Client: How does a binder grip a site where greasy aromatic rings lie among acidic side chains, so that covering the rings means approaching negative charge? The target is a DUF1963 domain-containing protein from Gemella.

Target sequence: MITIEDINKVIEKIKNENTKEYISISINGDRGLNVKTSKFGGVPYIAQDTEVPVDAEGNQLALLAQINCTELPENDIYPKEGLLQFWISRDDSFGLFSKGTNVVKYIKDIDENITNGDVLSKYHLPSEDNDEEYSPFQERDASFALTFNKGTSTITATDFLFEDIAKDAIRELFPEEQVEDLYEDLDSEVYEKLFKAFEGVKHAIGGYPTFVQWDPRDPENKEAYNTMLLQIESEWDPNTKDNLIMWGDSGVANFFINKEKLANLDFEDVLFNWDCC

Starting minibinder: EDFRERLLERIERALEEAREELGDDDLDVEIRDREDDNGTLIFLLTIVSVNTGERKIRLIRIR

The predicted pose of the binder on its target:
């Protein structure tokens, strides 16, 4: 029988053995954002001769996030230079129900002469005037400056590998206890303590993902989407007492990529997901 | 078996919350579903206040 004292040892072991480098992202106010700065929402960098990304029906996508890699602290996750852009569909699913509508673009060669005005001549900034458009941003034309901090994080309880890792830790520390199913074989108090010890992080590059419901990744194909490229959660502004970002109902969005494809700057196969309460 | 009951309960809860958030008991609801690569069903609820046109979305994953 696994006690509370025993599960505390399991929790410590899991945390000590399951860490990743990550970069936390904090939202600042709107501050002099030009086309090449890091941002959530706002005006993307688009080269003069480049078309705005569109969905299969020709509707423009919206910039969810742009990360200027030179603004990041030293890290082994993202490229050292260039812009990573995360585009989502403006439909009510943000592209979850439509194939080919979530695009990640990498831009190495930046034309320093491109202005917000140049981009806005062809990119339609999201607006509340269009009843058919949806956005995770409360103010659809919001543009948030970002601050980045390097750190490490532990695996989360919603990670698709968590249950196997927890069972392996229990088997190693308490080999005489026959725990084959965490929910059925642990007392409910012990189970709850285990799963509550691994709460996720907020907006992030790298590290371990957070989900409100569960991880969409295939446990039978662990390598395909083994790197969290970007996570954006819902955010409340206590000063204005209003939401800044809302994924349905207090939800979270994530982008995943294979680490070798990321190292090769190949962004053609990125898994986009969001969920909510 | 009890899948239908669990789904209906989650939908009903989402709609009750939407009525409160939108301030309107008269809602226009569209529900679409798909299956992800793992066989999980995903339901998208697009909820519109009939009186104001204000909109909310909810996403339900269920097995």
């Amino acid at each position: 029988m696994i006690t509370i004292e025993d599960i505390n040892k399991v929790i410590e072991k899991i945390k000590n053995e399951n860490t990743k480098e990550y970069i936390s992202i904090s939202i600042n106010g709107d501050r002099g954002l030009n086309v090449k700065t890091s941002k959530f929402g706002g005006v993307p960098y688009i080269a003069q001769d480049t078309e705005v990304p569109v969905d299969a029906e020709g509707n423009q996508l919206a910039l969810l996030a742009q990360i200027n890699c030179t603004e990041l602290p030293e890290n082994d996750i993202y490229p050292k230079e260039g812009l990573l852009q995360f585009w989502i569909s403006r439909d009510d699913s943000f592209g979850l129900f439509s194939k080919g509508t979530n695009v990640v673009k990498y831009i190495k060669d930046i034309d320093e002469n491109i202005t917000n005005g140049d981009v806005l001549s062809k990119y339609h900034l999201p607006s509340e005037d269009n009843d058919e458009e949806y956005s995770p941003f409360q103010e659809r034309d919001a543009s948030f400056a970002l601050t980045f901090n390097k750190g490490t994080s532990t695996i989360t309880a919603t990670d698709f590998l968590f249950e196997d890792i927890a069972k392996d830790a229990i088997r190693e520390l308490f080999p005489e206890e026959q725990v084959e199913d965490l929910y059925e074989d642990l007392d409910s108090e012990v189970y709850e303590k285990l799963f509550k010890a691994f709460e996720g992080v907020k907006h992030a590059i790298g590290g371990y993902p957070t989900f409100v419901q569960w991880d969409p990744r295939d446990p039978e194909n662990k390598e395909a989407y083994n790197t969290m490229l970007l996570q954006i959660e819902s955010e409340w502004d206590p000063n204005t007492k209003d939401n800044l970002i809302m994924w349905g109902d207090s939800g979270v969005a994530n982008f995943f990529i294979n680490k070798e494809k990321l190292a090769n700057l190949d962004f053609e196969d990125v898994l986009f997901n969001w969920d909510c309460c | 078996e009890d899948f239908r009951e669990r789904l209906l309960e989650r939908i009903e809860r989402a709609l009750e919350e939407a009525r409160e958030e939108l301030g309107d008991d008269d809602l226009d609801v569209e529900i679409r579903d798909r299956e992800d690569d793992n066989g999980t069903l995903i339901f998208l609820l697009t909820i519109v206040s009939v009186n104001t046109g204000e909109r909310k979305i909810r996403l339900i994953r269920i097995r």

Consultant: The design faces that mixture with three strands and a helix. Positions up to 63 here are the binder's; higher numbers are the target's. Every structure and outcome is computed, with no experimental measurement behind it. Each candidate is compared with the reference, the best design so far.

Client: What comes of R34->N with I57->L?

Consultant: The pair is predicted to bind more tightly and becomes the reference. On strand 1, N34 stays against F97 but loses arginine's hydrogen bond to the L96 backbone. On strand 3, L57 keeps D92, F94 and Y134 while leaving W274. These losses don't explain the gain, and neither swap can be credited alone.

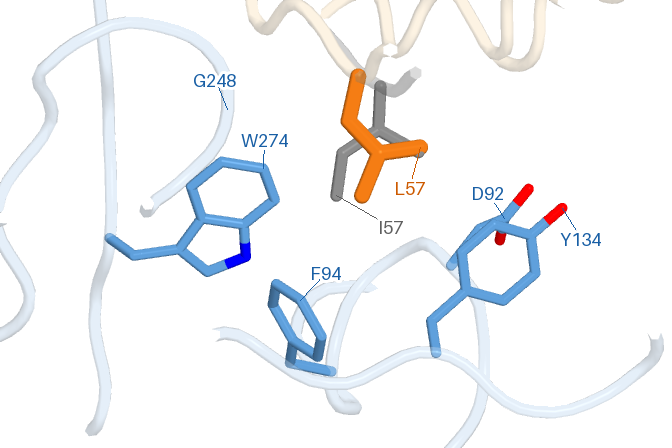
I57->L, with the old side chain gray, the new one orange, and target residues including D92, F94, Y134 and W274 blue. Only one of the repeated predictions is pictured each time, with dashes for its possible hydrogen bonds; the text goes by what most predictions agree on, which may be fewer bonds.

Client: And reversing a strand 3 charge with R55->E?

Consultant: That is inferior by the score. Glutamate avoids the like-charge pairing with target R140 and hydrogen bonds to Y134, but forfeits arginine's bonds to the D131 and E133 backbones, which probably matter more.

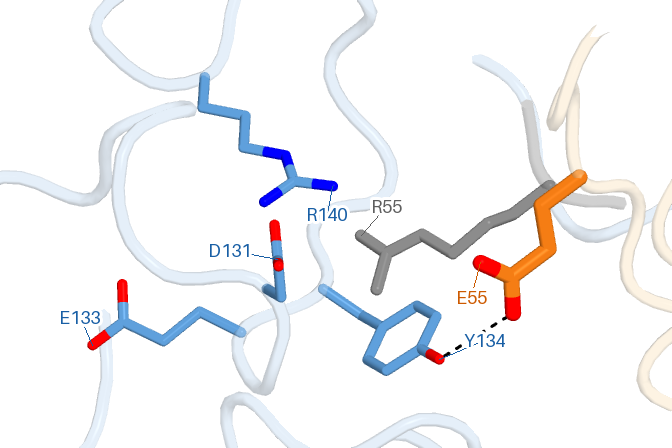
R55->E beside target D131, E133, Y134 and R140.

Client: What about N34->P?

Consultant: It is far less likely to bind, by the model. Asparagine rests on F97, whereas the proline version has no reliable placement. Proline lacks a backbone amide hydrogen and may disrupt the strand.

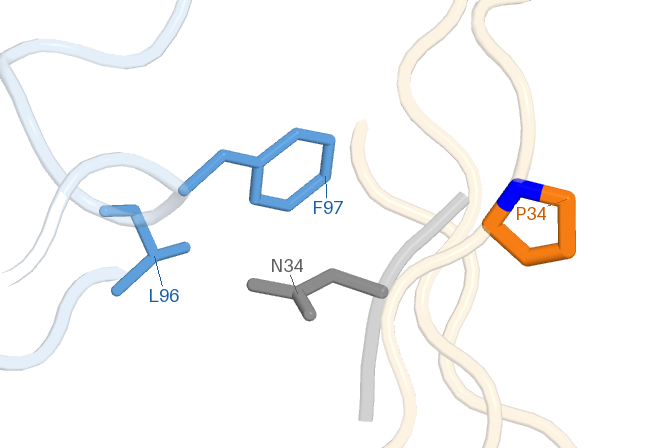
N34->P near target L96 and F97.

Client: How does L57->M fare?

Consultant: It is expected to be a much weaker binder. Methionine touches D92, F94 and Y134 just as leucine does, so the contacts leave this unexplained. Perhaps a compact, branched side chain fits better than a flexible one.

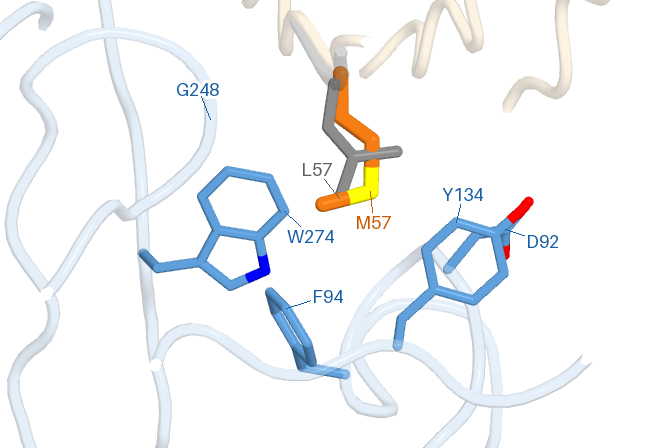
L57->M among target D92, F94 and Y134.

Client: Suppose R32->E, L59->K and R63->K come together?

Consultant: Binding is far less likely, by the model, and no dependable complex emerges. In the reference, R32 forms a salt bridge with D92, L59 lies against L96 and W274, and R63 meets W214. An acid facing D92 or a charge in that greasy patch could be responsible.

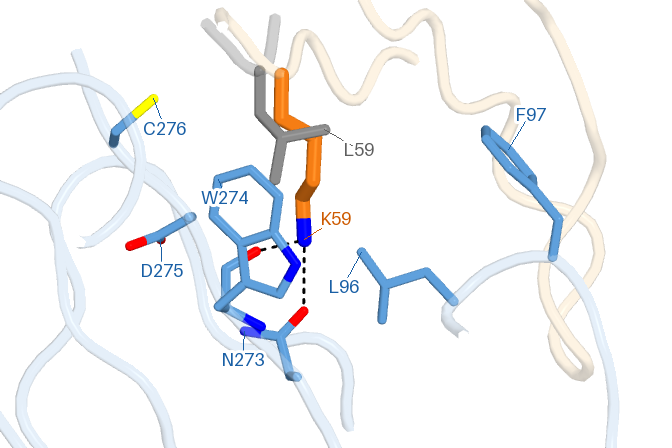
L59->K with target L96, F97 and W274.

Client: And L57->R, L59->D and R61->Q, all on strand 3?

Consultant: This candidate is far inferior by the score, with its position uncertain. Both leucines normally cover aromatic rings, and R61 hydrogen bonds to Q213, N273 and W274. Burying charges in place of leucines is plausibly costly, though the swaps aren't separated.

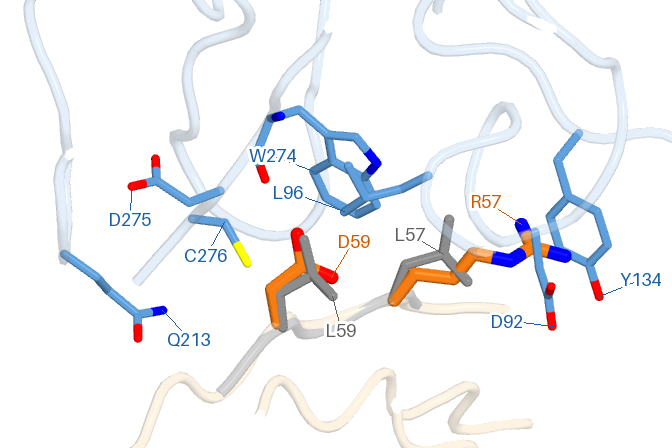
L57->R and L59->D laid onto the earlier design's pose, near target D92, Y134 and W274.

Client: What about uncharged replacements, L57->N and L59->Y?

Consultant: They are predicted to bind much more weakly, with no convincing arrangement. Asparagine may be too polar to replace leucine against F94 and Y134, and tyrosine too bulky beside W274.

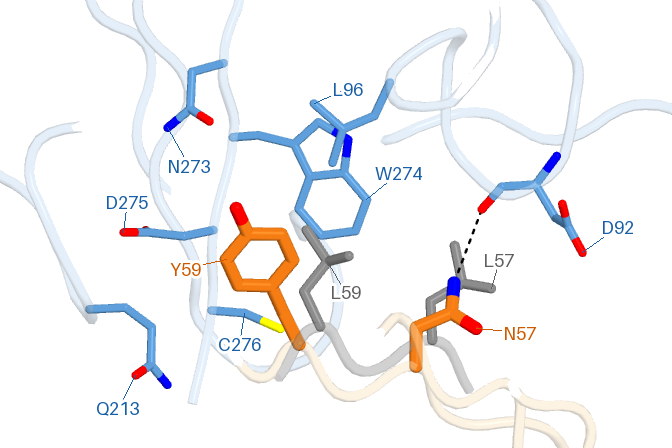
L59->Y and L57->N near target D92, L96 and W274.

Client: Does L59->I make a difference?

Consultant: Yes, it is expected to be a weaker binder. Isoleucine preserves the backbone hydrogen bond to Q213 and the contact with W274, but no longer reaches L96. Branching closer to the backbone seems to suit this spot less.

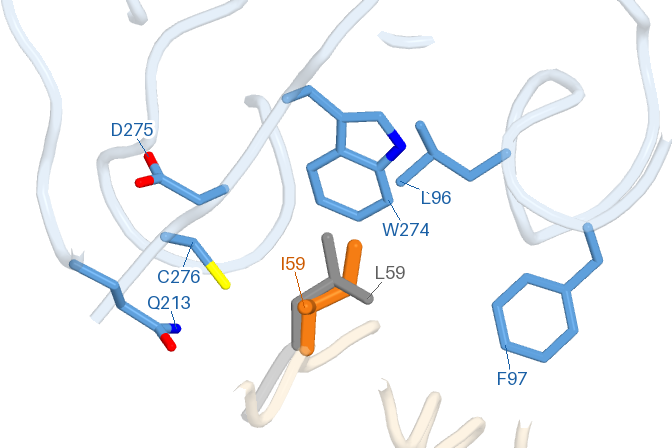
L59->I beside target L96, Q213 and W274.

Client: And L57->A?

Consultant: By the model, it is much less likely to bind, and its placement is unresolved. A methyl group presumably cannot fill the space leucine occupies between D92, F94 and Y134.

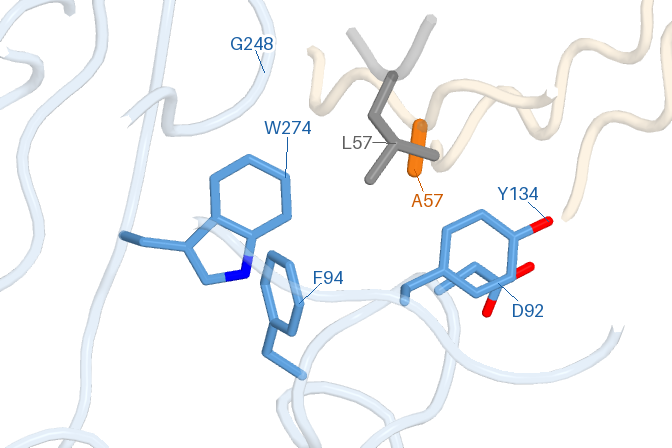
L57->A among target D92, F94 and Y134.

Client: What happens with L44->V and R55->G?

Consultant: The pair is far inferior by the score. On strand 2, valine retains D92, S93 and F97 but falls short of W274. Glycine gives up arginine's hold on D131, E133 and Y134, and may loosen its strand. Either swap could contribute.

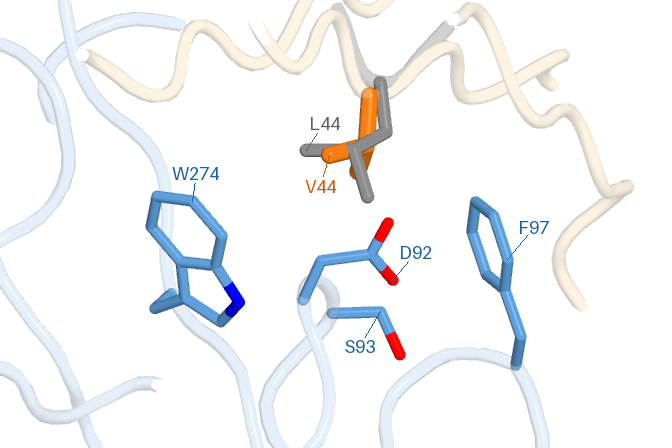
L44->V with target D92, S93, F97 and W274.

Client: How about N34->A?

Consultant: It is predicted to bind more weakly. Both side chains touch F97, so the contacts offer no clear reason.

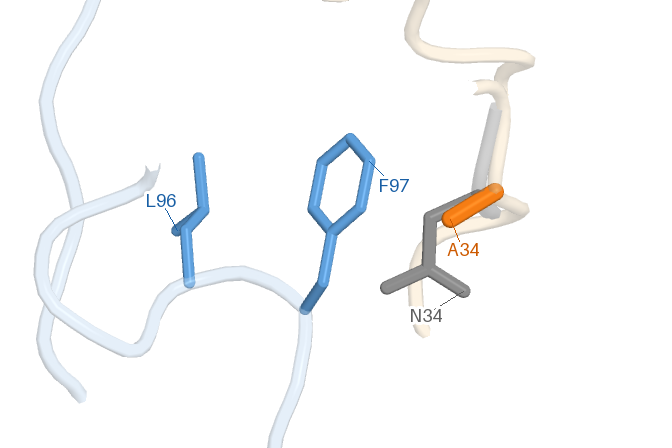
N34->A near target L96 and F97.

Client: What of R10->K and E17->A on the helix, plus L59->M?

Consultant: Together they are inferior by the score. Lysine loses arginine's hydrogen bond to Q213, and methionine trades L96 for D275 while keeping W274. Alanine removes an acid near D249, but any relief is apparently outweighed.

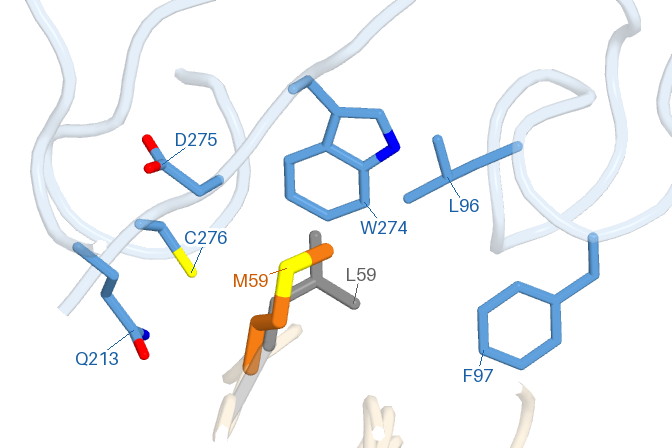
L59->M beside target L96, W274 and D275.

Client: And D36->R, R55->H and R58->H?

Consultant: That candidate is expected to be a weaker binder. R36 gains a hydrogen bond to N273, but H55 keeps only Y134, losing the D131 and E133 backbones. H58 exchanges a salt bridge with D249 for a hydrogen bond to the C277 backbone. Binder R10 and N38 also lose hydrogen bonds, so the cost may be spread around.

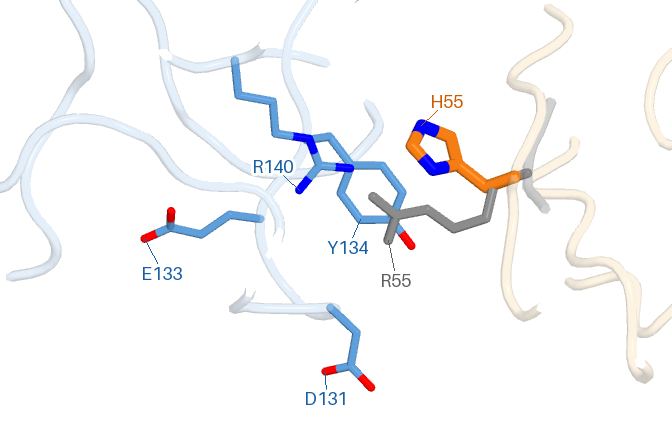
R55->H beside target D131, E133 and Y134.

Client: What do T40->V, I42->L and R61->K do?

Consultant: They are superior by the score, and all three enter the reference. On strand 2, V40 still meets W214 and L42 still meets F97. K61 preserves arginine's hydrogen bonds while shifting its packing from W214 to D275, and L59 picks up F97. Replacing threonine's hydroxyl with a methyl may suit the tryptophan, but no swap is isolated.

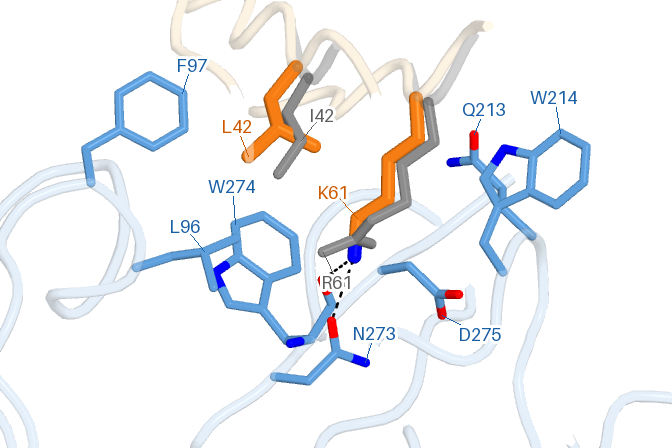
R61->K and I42->L with target F97, Q213, W214, N273 and D275.

Client: How about R32->K, D33->Y and N34->L along strand 1?

Consultant: The result is about level by the score, so the reference stands. Lysine maintains the D92 salt bridge, position 33 only grazes F97 either way, and leucine takes over asparagine's contact with that ring.

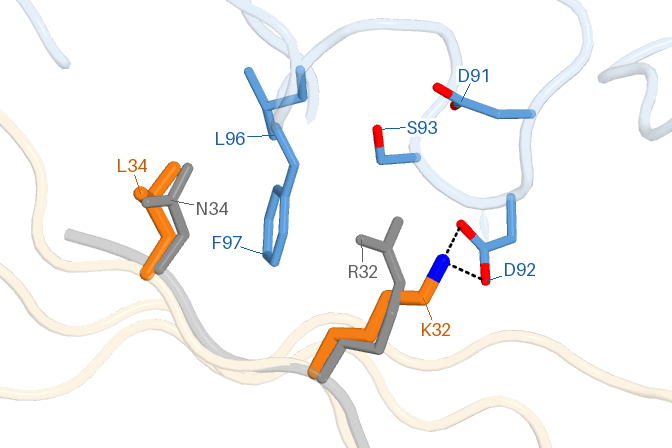
R32->K and N34->L near target D92, L96 and F97.

Client: And D33->W, L44->Y and R55->S?

Consultant: Much weaker binding is predicted, without a trustworthy bound structure. Tyrosine may crowd leucine's place between D92, S93, F97 and W274, while serine is probably too short to reproduce arginine's hydrogen bonds.

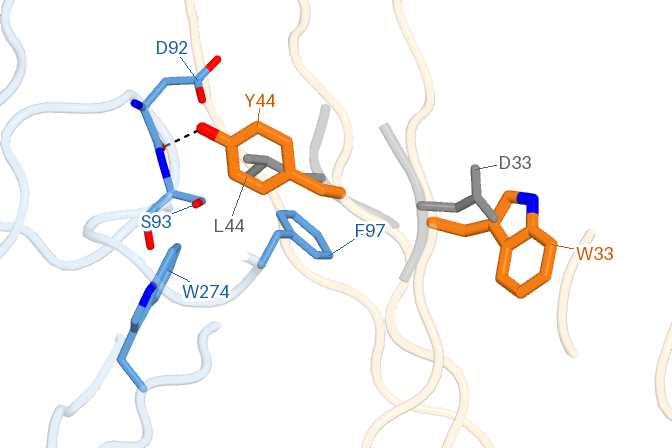
L44->Y and D33->W near target D92, S93, F97 and W274.

Client: What about R32->Y with L59->E?

Consultant: This pair is far less likely to bind, by the model, and cannot be placed with confidence. It removes the positive partner of D92 and puts an acid where leucine covers F97 and W274. Both look unfavorable.

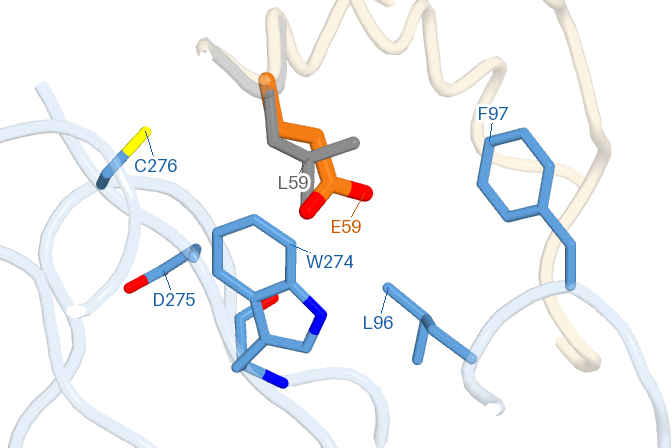
L59->E laid onto the earlier design's pose, near target F97, W274 and D275.

Client: And E17->R?

Consultant: It is predicted to bind more tightly and becomes the reference. The helix glutamate sits near the like charge of D249, whereas arginine forms a salt bridge with it. This lone swap appears to turn repulsion into attraction.

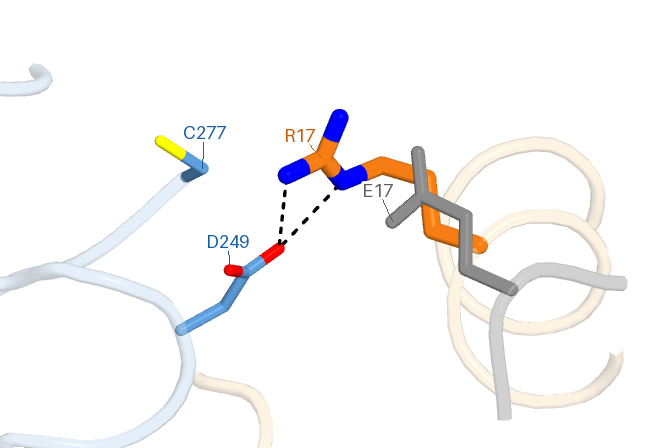
E17->R beside target D249 and C277.

Client: Which design is best overall?

Consultant: The one carrying E17->R, R34->N, T40->V, I42->L, I57->L and R61->K. It is far superior to the start by the score, with a confidently predicted interface.

Its sequence: EDFRERLLERIERALERAREELGDDDLDVEIRDNEDDNGVLLFLLTIVSVNTGERKLRLIKIR

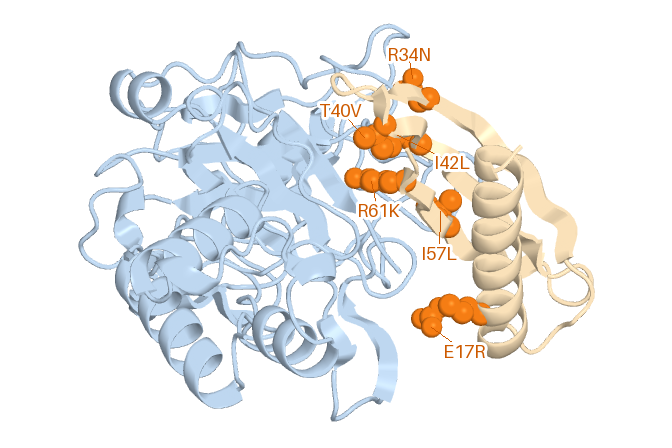
The whole final complex, with the target pale blue, the binder pale orange and side chains that differ from the start as orange spheres.

Client: So what does this target want from a binder?

Consultant: The predictions favor a nonpolar strand face, with leucines at 44, 57 and 59 covering target F94, F97, Y134 and W274. Single swaps support leucine at 57 and 59; the evidence at 44 comes only from combinations. Valine at 40 and leucine at 42 extend that face over W214 and F97.

Around it, they favor positive side chains: arginine at 17 for D249, arginine or lysine at 32 for D92, arginine at 55 for the D131 and E133 backbones, and a donor such as lysine at 61 for N273 and the W274 backbone. They argue against proline at 34, losing arginine at 55, and charging, shrinking or enlarging the central leucines. At 57 and 59, even similar greasy side chains can cost predicted binding, so shape seems to matter alongside hydrophobicity.